# Editing an antibody against a DUF4258 protein

The target is a bacterial DUF4258 domain-containing protein.

Target sequence: MLKEREISEEWVWRTINNSDWENIGEDNNIHYFKSIVEHKEQVLHVVVNPHISPKKVVTVFFDRRARRQK

Starting antibody Fv, numbered sequentially along its heavy (H:) and light (L:) chains: VH: QVQLVQSGAEVKKPGASVKVSCKASGYTFTIYLINWVRQAPGQGLEWMGWISPNDGNTDYAQKVQGRVTMTADTSTSTAYMDLRSLRSDDTAVYYCARPMLFPTEDSEDVWGQGTTVTVSS VL: DIVMTQTPLSLSVTPGQPASISCKSSQSLLGKYGFTFLYWYLQKPGQPPQLLIYEVSNRASGVPDRFSGSGSGTDFTLKISRVEAEDVGIYYCMQSKQTPYTFGQGTKVEIK

Folding the sequences together gives this model.
């Protein structure tokens, strides 16, 4: 997953722990967003299912359409 | 199998430097952080910092800031911790570790065997 | 810095009896929307630390179910329902909510 997308685990941790913004989606998952300086300031989008144990990262990708909500 | 193998024990005098190596195998080295943690004799664990081999980013504990440099050589899958201006209270076992950073799956937490560094006057 | 305080610092247990170790953090380890960055490690004599529990209550692979973790926010507990000889060592809690990552002082568990 991370290897296939060449995404550093530290970028995911940074995004979960210190996101630029986040919301709870219609899927009831948590969506975290952070601009990654090392990757041309592109926004990393992390989706987490917090309702199971252990919690699961559902998907991680650079989201070109992500925008900070008001 | 994920494995971290460290360089051998070192004996140093105050004011010298030490460079400990940590060779990784069994995983994609660039994806995961390497923590450096030390343990003085009879004492607890003290985090020294981490390095991200992907981009070379580091974060160092305040206590060692200015005396430590952590690096990674992706061509050999080896992380290094260089501690300068050694003092007797730097005597410790130094560990490298690939930590479980976020707790969401069956990712491995793996530690090297440790490197004893003795600083004696 | 987040200070991690363990009690007791030493524990002598009759085999087969329960043990309980407390870990308190100086600030909440709850990340945004439910991650709690609290871990337990065991360091057996002469060995590097090994992960026992991640995210408060999840046992690492191969860890027996006599080990359990609980707690929230700033107060956390590791319980061993029946201590065995192989459980001897020093137990540490650790937080990774923010750098510097910090460990508790350690709790030495011995057999009486």
């Amino acid at each position: 997953m991370l290897k296939e997308r060449e995404i550093s685990e530290e970028w995911v941790w940074r995004t979960i722990n210190n996101s630029d913004w986040e919301n709870i989606g219609e899927d009831n998952n948590i969506h975290y967003f952070k601009s990654i300086v090392e990757h041309k300031e592109q926004v990393l989008h992390v989706v987490v299912n917090p309702h199971i144990s252990p919690k699961k990262v559902v998907t991680v990708f650079f989201d070109r359409r992500a925008r900070r909500q008001k | 199998q994920v494995q971290l193998v460290q360089s051998g024990a070192e004996v140093k005098k105050p004011g010298a430097s030490v460079k400990v190596s940590c060779k990784a195998s069994g995983y994609t080295f660039t994806i995961y952080l390497i923590n450096w943690v030390r343990q003085a004799p009879g004492q607890g664990l003290e985090w020294m910092g981490w390095i991200s081999p992907n981009d070379g980013n580091t974060d160092y504990a305040q206590k060692v800031q200015g005396r430590v440099t952590m690096t990674a050589d992706t061509s050999t899958s080896t992380a290094y911790m260089d501690l300068r201006s050694l003092r007797s209270d730097d005597t410790a076992v130094y560990y490298c570790a690939r930590p479980m950073l976020f707790p969401t799956e069956d990712s491995e937490d793996v530690w090297g065997q440790g490197t004893t560094v003795t600083v004696s006057s | 810095d987040i200070v991690m305080t363990q009690t007791p610092l030493s524990l002598s247990v009759t085999p087969g009896q329960p043990a309980s170790i407390s870990c308190k953090s100086s600030q909440s380890l709850l990340g945004k929307y439910g991650f709690t960055f609290l871990y337990w490690y065991l360091q057996k004599p002469g060995q590097p630390p090994q992960l026992l529990i991640y995210e408060v209550s999840n046992r690492a692979s191969g860890v027996p179910d006599r080990f359990s973790g609980s707690g929230s926010g700033t107060d956390f507990t590791l319980k061993i329902s029946r201590v065995e000889a192989e459980d001897v060592g020093i137990y540490y809690c650790m937080q990774s909510k923010q750098t510097p990552y910090t460990f508790g002082q350690g709790t030495k568990v011995e057999i009486k």

All structures and binding changes here are computed predictions, not laboratory measurements.

## G to K at position L:31

Does this edit improve recognition of the target?

Yes, predicted recognition improves, and the edit is kept. L:G31 has no lasting contact, whereas lysine hydrogen-bonds to the backbone of target N17. The added reach may help, though other contacts shift too: neighbouring L:K32 loses its salt bridge with target E22.

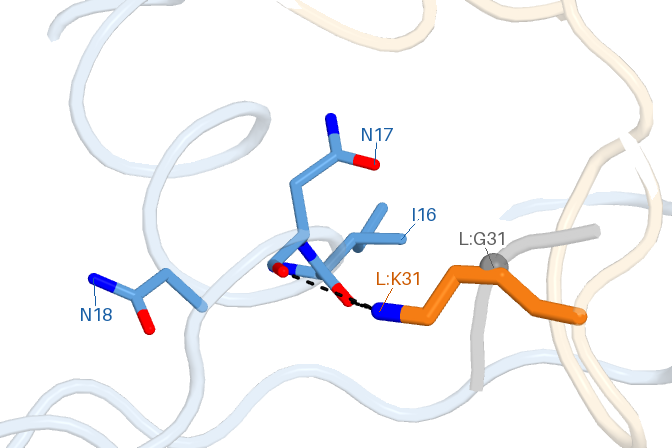
G to K at position L:31, with the old residue gray, the new orange, and target I16, N17 and N18 blue. The close-ups each come from a single predicted structure, whose polar contacts are dashed; the description keeps to bonds found in a majority of the models.

## K to R at position L:97

Does arginine here reduce affinity?

No, it raises predicted affinity and is carried forward. L:K97 only grazes target W13 and N17. Arginine hydrogen-bonds to both backbone and side chain of target N17, probably helped by its additional donor groups.

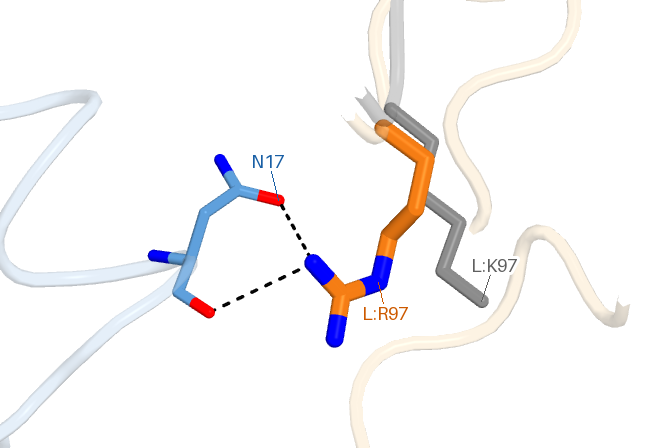
K to R at position L:97, beside target N17.

## P to K at position H:99 and K to I at position L:32

In which direction does this pair push binding?

Sharply downward in the prediction, so both are dropped. H:P99 brushes target E9, while lysine finds no steady partner. L:32 trades a faint contact with target Y32 for one with target E22, and H:P103 loses its backbone hydrogen bond to target V57. This trial cannot separate the two edits.

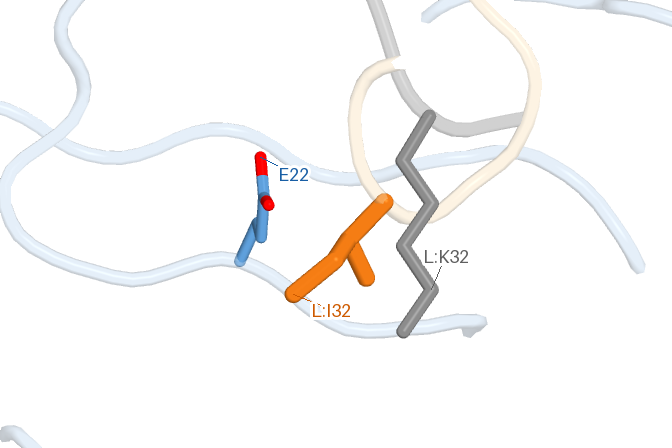
K to I at position L:32, beside target E22.

## F to D at position H:102 and E to F at position H:105

Could these edits cost the binder some grip?

Yes, the predicted grip loosens greatly, and neither is kept. H:F102 rests against target E9, V12, W13, I16 and V57, while H:E105 has no stable contact. The edited antibody cannot be placed reliably, so its contacts are unknown. Aspartate plausibly suits that largely nonpolar patch poorly, but either edit could contribute.

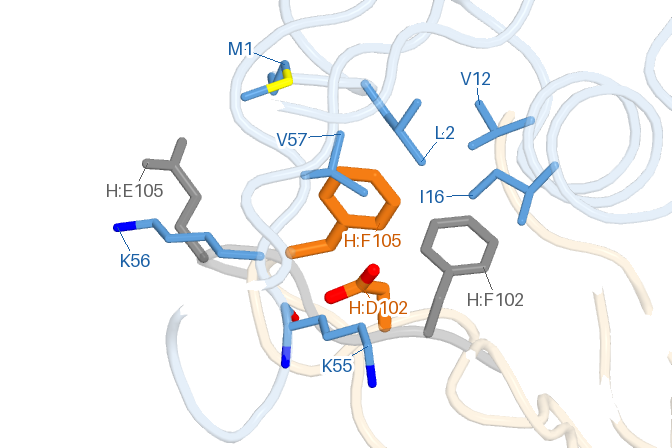
F to D at position H:102 and E to F at position H:105, with target residues including V12, I16 and V57.

## I to R at position H:31

How does this edit affect affinity?

Predicted affinity decreases, so isoleucine stays. Both residues lie against target L2 and K3 and share a backbone hydrogen bond with target E9. Arginine adds bonds to the target backbone at L2 and K3, but H:L33, H:P103 and L:K31 each lose a hydrogen bond, which may outweigh the gain.

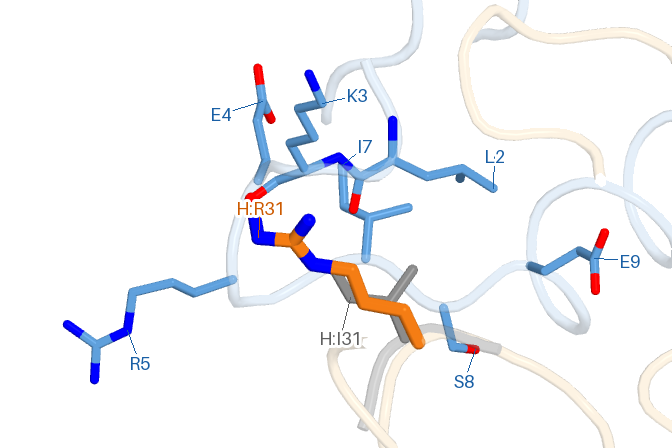
I to R at position H:31, near target L2, K3 and E9.

## Y to R at position L:101

Is this variant worth synthesizing for tighter binding?

No, it is predicted to bind worse and is set aside. L:Y101 leans on target W13, whereas arginine makes no lasting contact. L:K31 also loses its salt bridge with target E22. A ring seems the better partner for the tryptophan here.

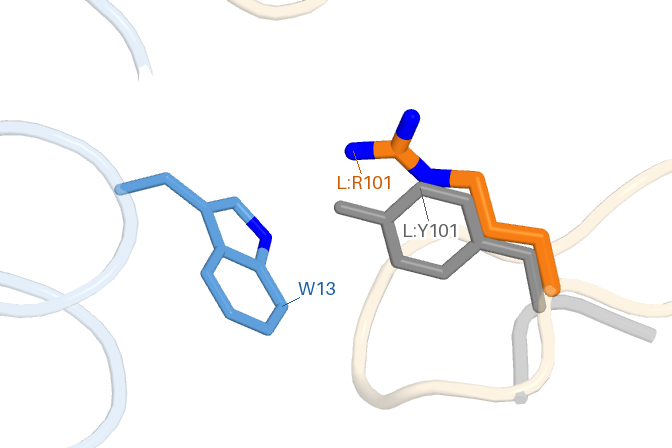
Y to R at position L:101, beside target W13.

## P to L at position H:99

Does leucine here confer better recognition?

Yes, modelled recognition improves, making this the best design so far. Like proline, leucine only brushes target E9, and some contacts disappear, including the salt bridge from L:E55 to target K55. The contacts do not explain the gain.

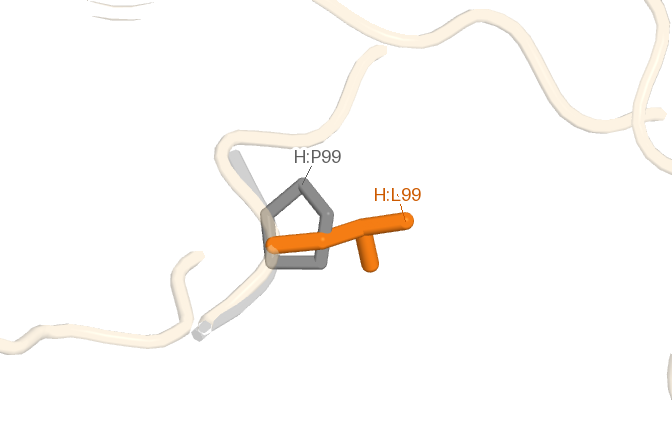
P to L at position H:99, with no target residue close enough to draw.

## S to Y at position L:96

Does this edit reduce affinity?

Yes, predicted affinity falls steeply, and serine stays. L:S96 hydrogen-bonds through its backbone to target W13, while the tyrosine variant yields no trustworthy arrangement of the complex. A bulky ring may not fit so near the tryptophan.

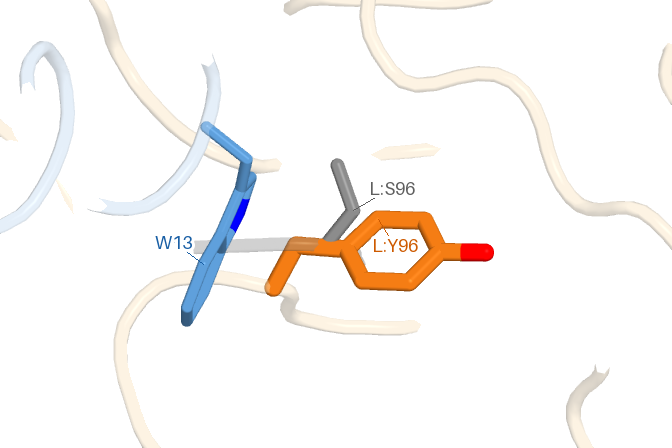
S to Y at position L:96, with target W13.

## S to Y at position H:52

Which way does this edit move binding?

Far downward in the prediction, so it is discarded. Serine only skims target S8, while tyrosine presses against it and bonds to its backbone. However, H:N54 loses contact with target S8 and W11, and H:D55 loses its hydrogen bond to target W11. The larger residue may displace its own loop.

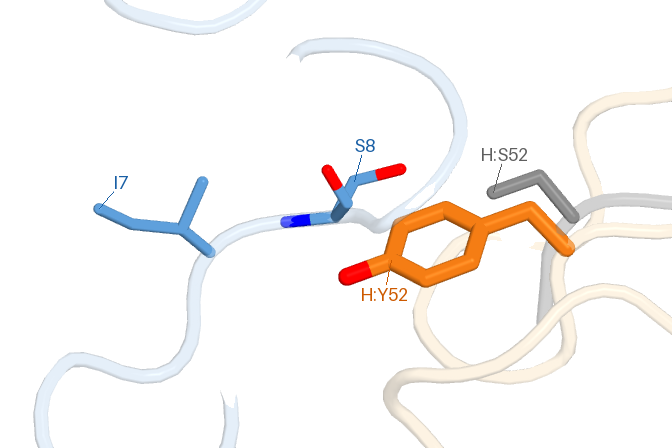
S to Y at position H:52, beside target I7 and S8.

## L to I at position H:33 and Y to F at position L:101

Could this pair loosen the binder's grip?

No, the predicted grip tightens, and both are kept. H:I33 retains leucine's backbone bond to target E9 and contact with target E10, and now also nestles against E9. L:F101 still meets target W13, which H:W50 and L:T99 now touch as well. These conservative edits may refine the fit, though neither can be credited alone.

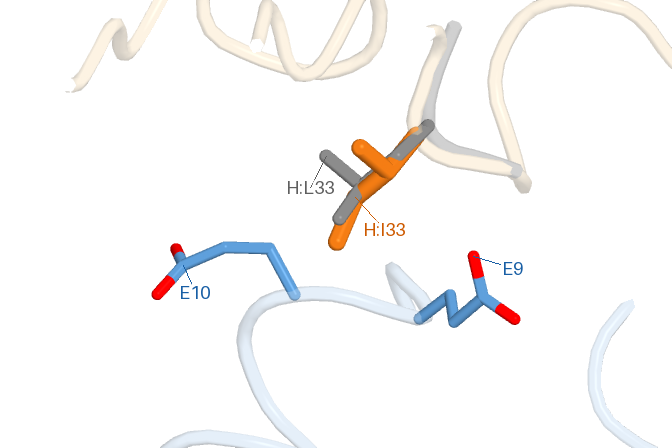
L to I at position H:33, beside target E9 and E10.

## Q to F at position L:98

What does this edit do to affinity?

It has no discernible predicted effect and is not adopted. Glutamine and phenylalanine both only graze target W13, so the ring apparently finds little surface to cover.

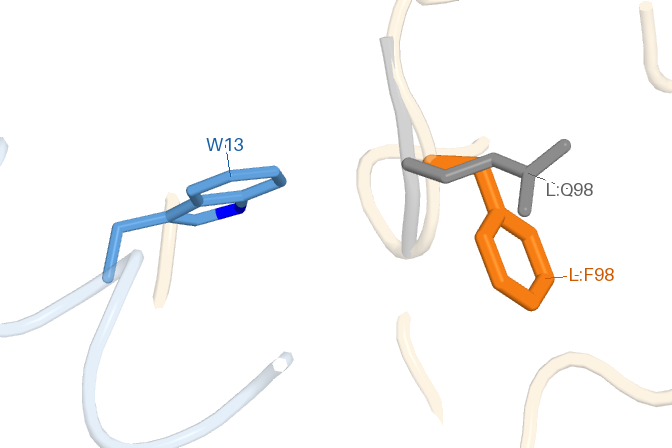
Q to F at position L:98, near target W13.

## Y to Q at position L:54

Is this variant worth making if tighter binding is the goal?

Probably not, as predicted binding looks unchanged, and tyrosine stays. This framework residue rests on target P54, which glutamine scarcely reaches. New contacts from H:P103 to target P54 and from L:N58 to target S53 may compensate.

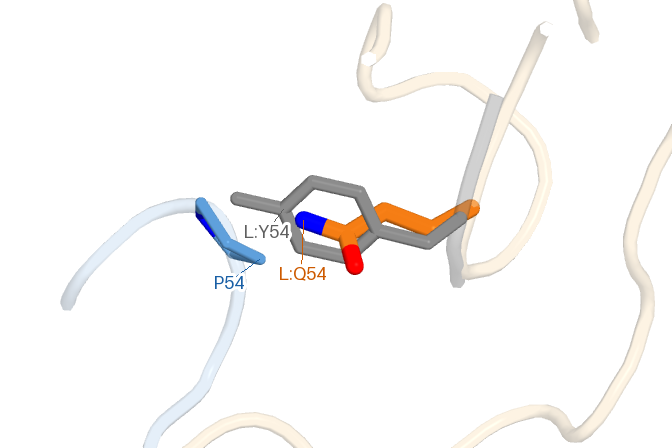
Y to Q at position L:54, beside target P54.

## F to E at position L:35

Does glutamate here improve recognition?

No, predicted recognition is about the same, and the edit is left out. L:F35 covers target I16, V48, K55, K56 and V57. Glutamate keeps contact with target K55 and hydrogen-bonds to target Y32, perhaps offsetting the lost nonpolar packing.

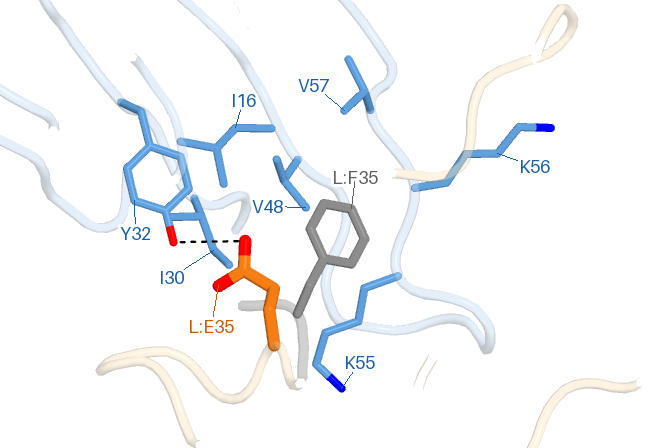
F to E at position L:35, with target residues including I16, Y32, V48 and K55.

## K to I at position L:32

Does this edit alone reduce affinity?

No, predicted affinity holds level, and lysine is retained. Either residue makes only glancing contact with target Y32. This suggests that H:K99 drove the earlier pair's large loss, although the surrounding design has since changed.

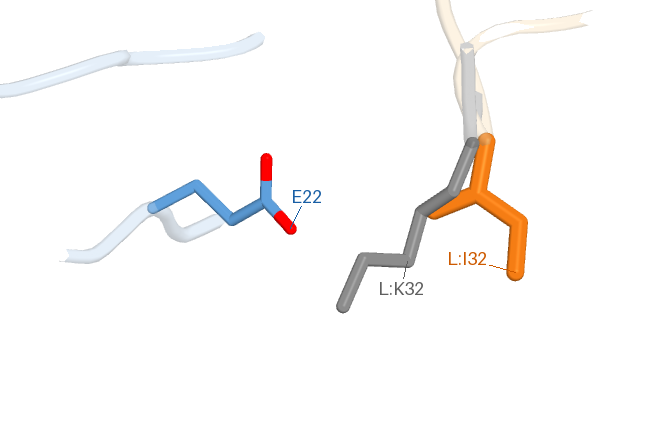
K to I at position L:32, near target E22.

## F to A at position L:37

In which direction does alanine here push binding?

Predicted binding stays put, as does the best design so far. L:F37 lies against target I16 and N17, alanine holds neither, and L:R97 loses its bond to the side chain of target N17. The contacts do not explain why this costs so little.

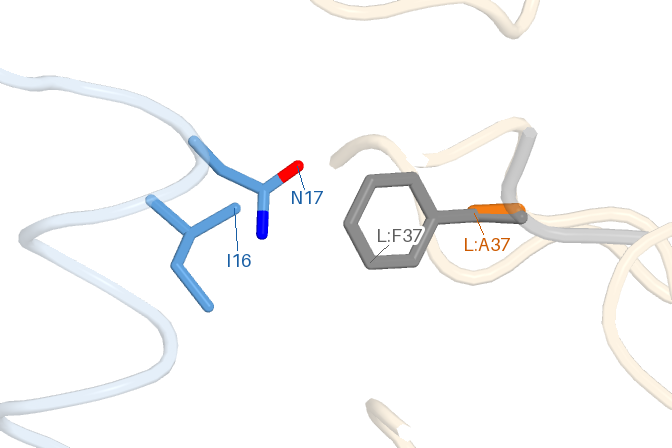
F to A at position L:37, with target I16 and N17.

## F to N at position H:102

Could asparagine here cost some grip?

Yes, the predicted grip loosens, so phenylalanine stays. Asparagine still touches target V12 and W13 and bonds to the backbone of target E9, but no longer reaches target I16 or V57. That hydrogen bond apparently cannot replace the ring's broad nonpolar contact.

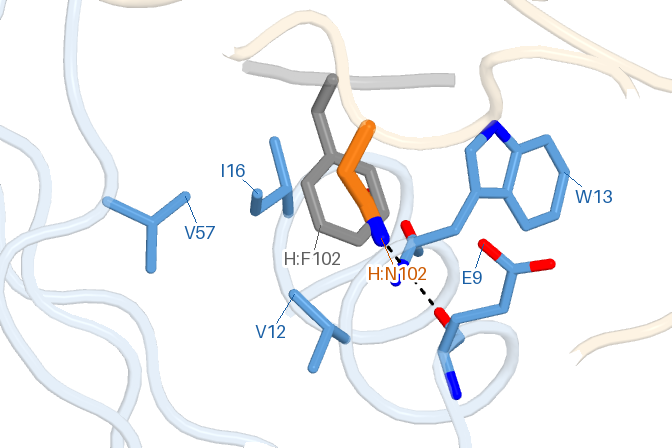
F to N at position H:102, with target E9, V12, W13, I16 and V57.

## The final design

The overall best design carries L:K31, L:R97, L:F101, H:I33 and H:L99. It is predicted to bind far better than the starting antibody, with a confidently modelled interface.

Final sequence: VH: QVQLVQSGAEVKKPGASVKVSCKASGYTFTIYIINWVRQAPGQGLEWMGWISPNDGNTDYAQKVQGRVTMTADTSTSTAYMDLRSLRSDDTAVYYCARLMLFPTEDSEDVWGQGTTVTVSS VL: DIVMTQTPLSLSVTPGQPASISCKSSQSLLKKYGFTFLYWYLQKPGQPPQLLIYEVSNRASGVPDRFSGSGSGTDFTLKISRVEAEDVGIYYCMQSRQTPFTFGQGTKVEIK

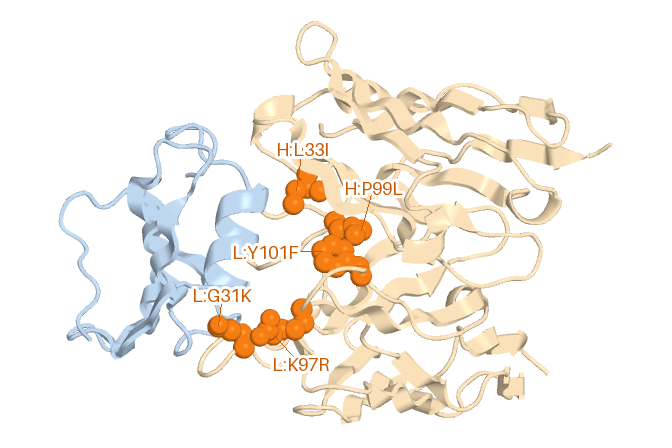
The final complex, with the target pale blue, the binder pale orange and the edited side chains as orange spheres.

## What this target wants from a binder

The predictions favor nonpolar packing along the target helix from E9 to N17, especially around W13. Keep phenylalanine at H:102, which spans that helix and target V57, and an aromatic ring at L:101. Aliphatic residues suit H:31, H:33 and H:99, though the gain with H:I33 is seen only together with L:F101.

Long, basic side chains are favored at L:97, where arginine bonds to target N17, and at L:31, where lysine ends up against target Y32. Serine is preferred to bulky tyrosine at H:52 and L:96.

Positions L:32, L:35, L:37, L:54 and L:98 each tolerate the replacement tried, so even an extensive contact need not be essential. For predicted binding, avoid small polar residues at H:102, arginine at H:31 or L:101, and probably lysine at H:99. Weigh any new hydrogen bond against the contacts lost with it.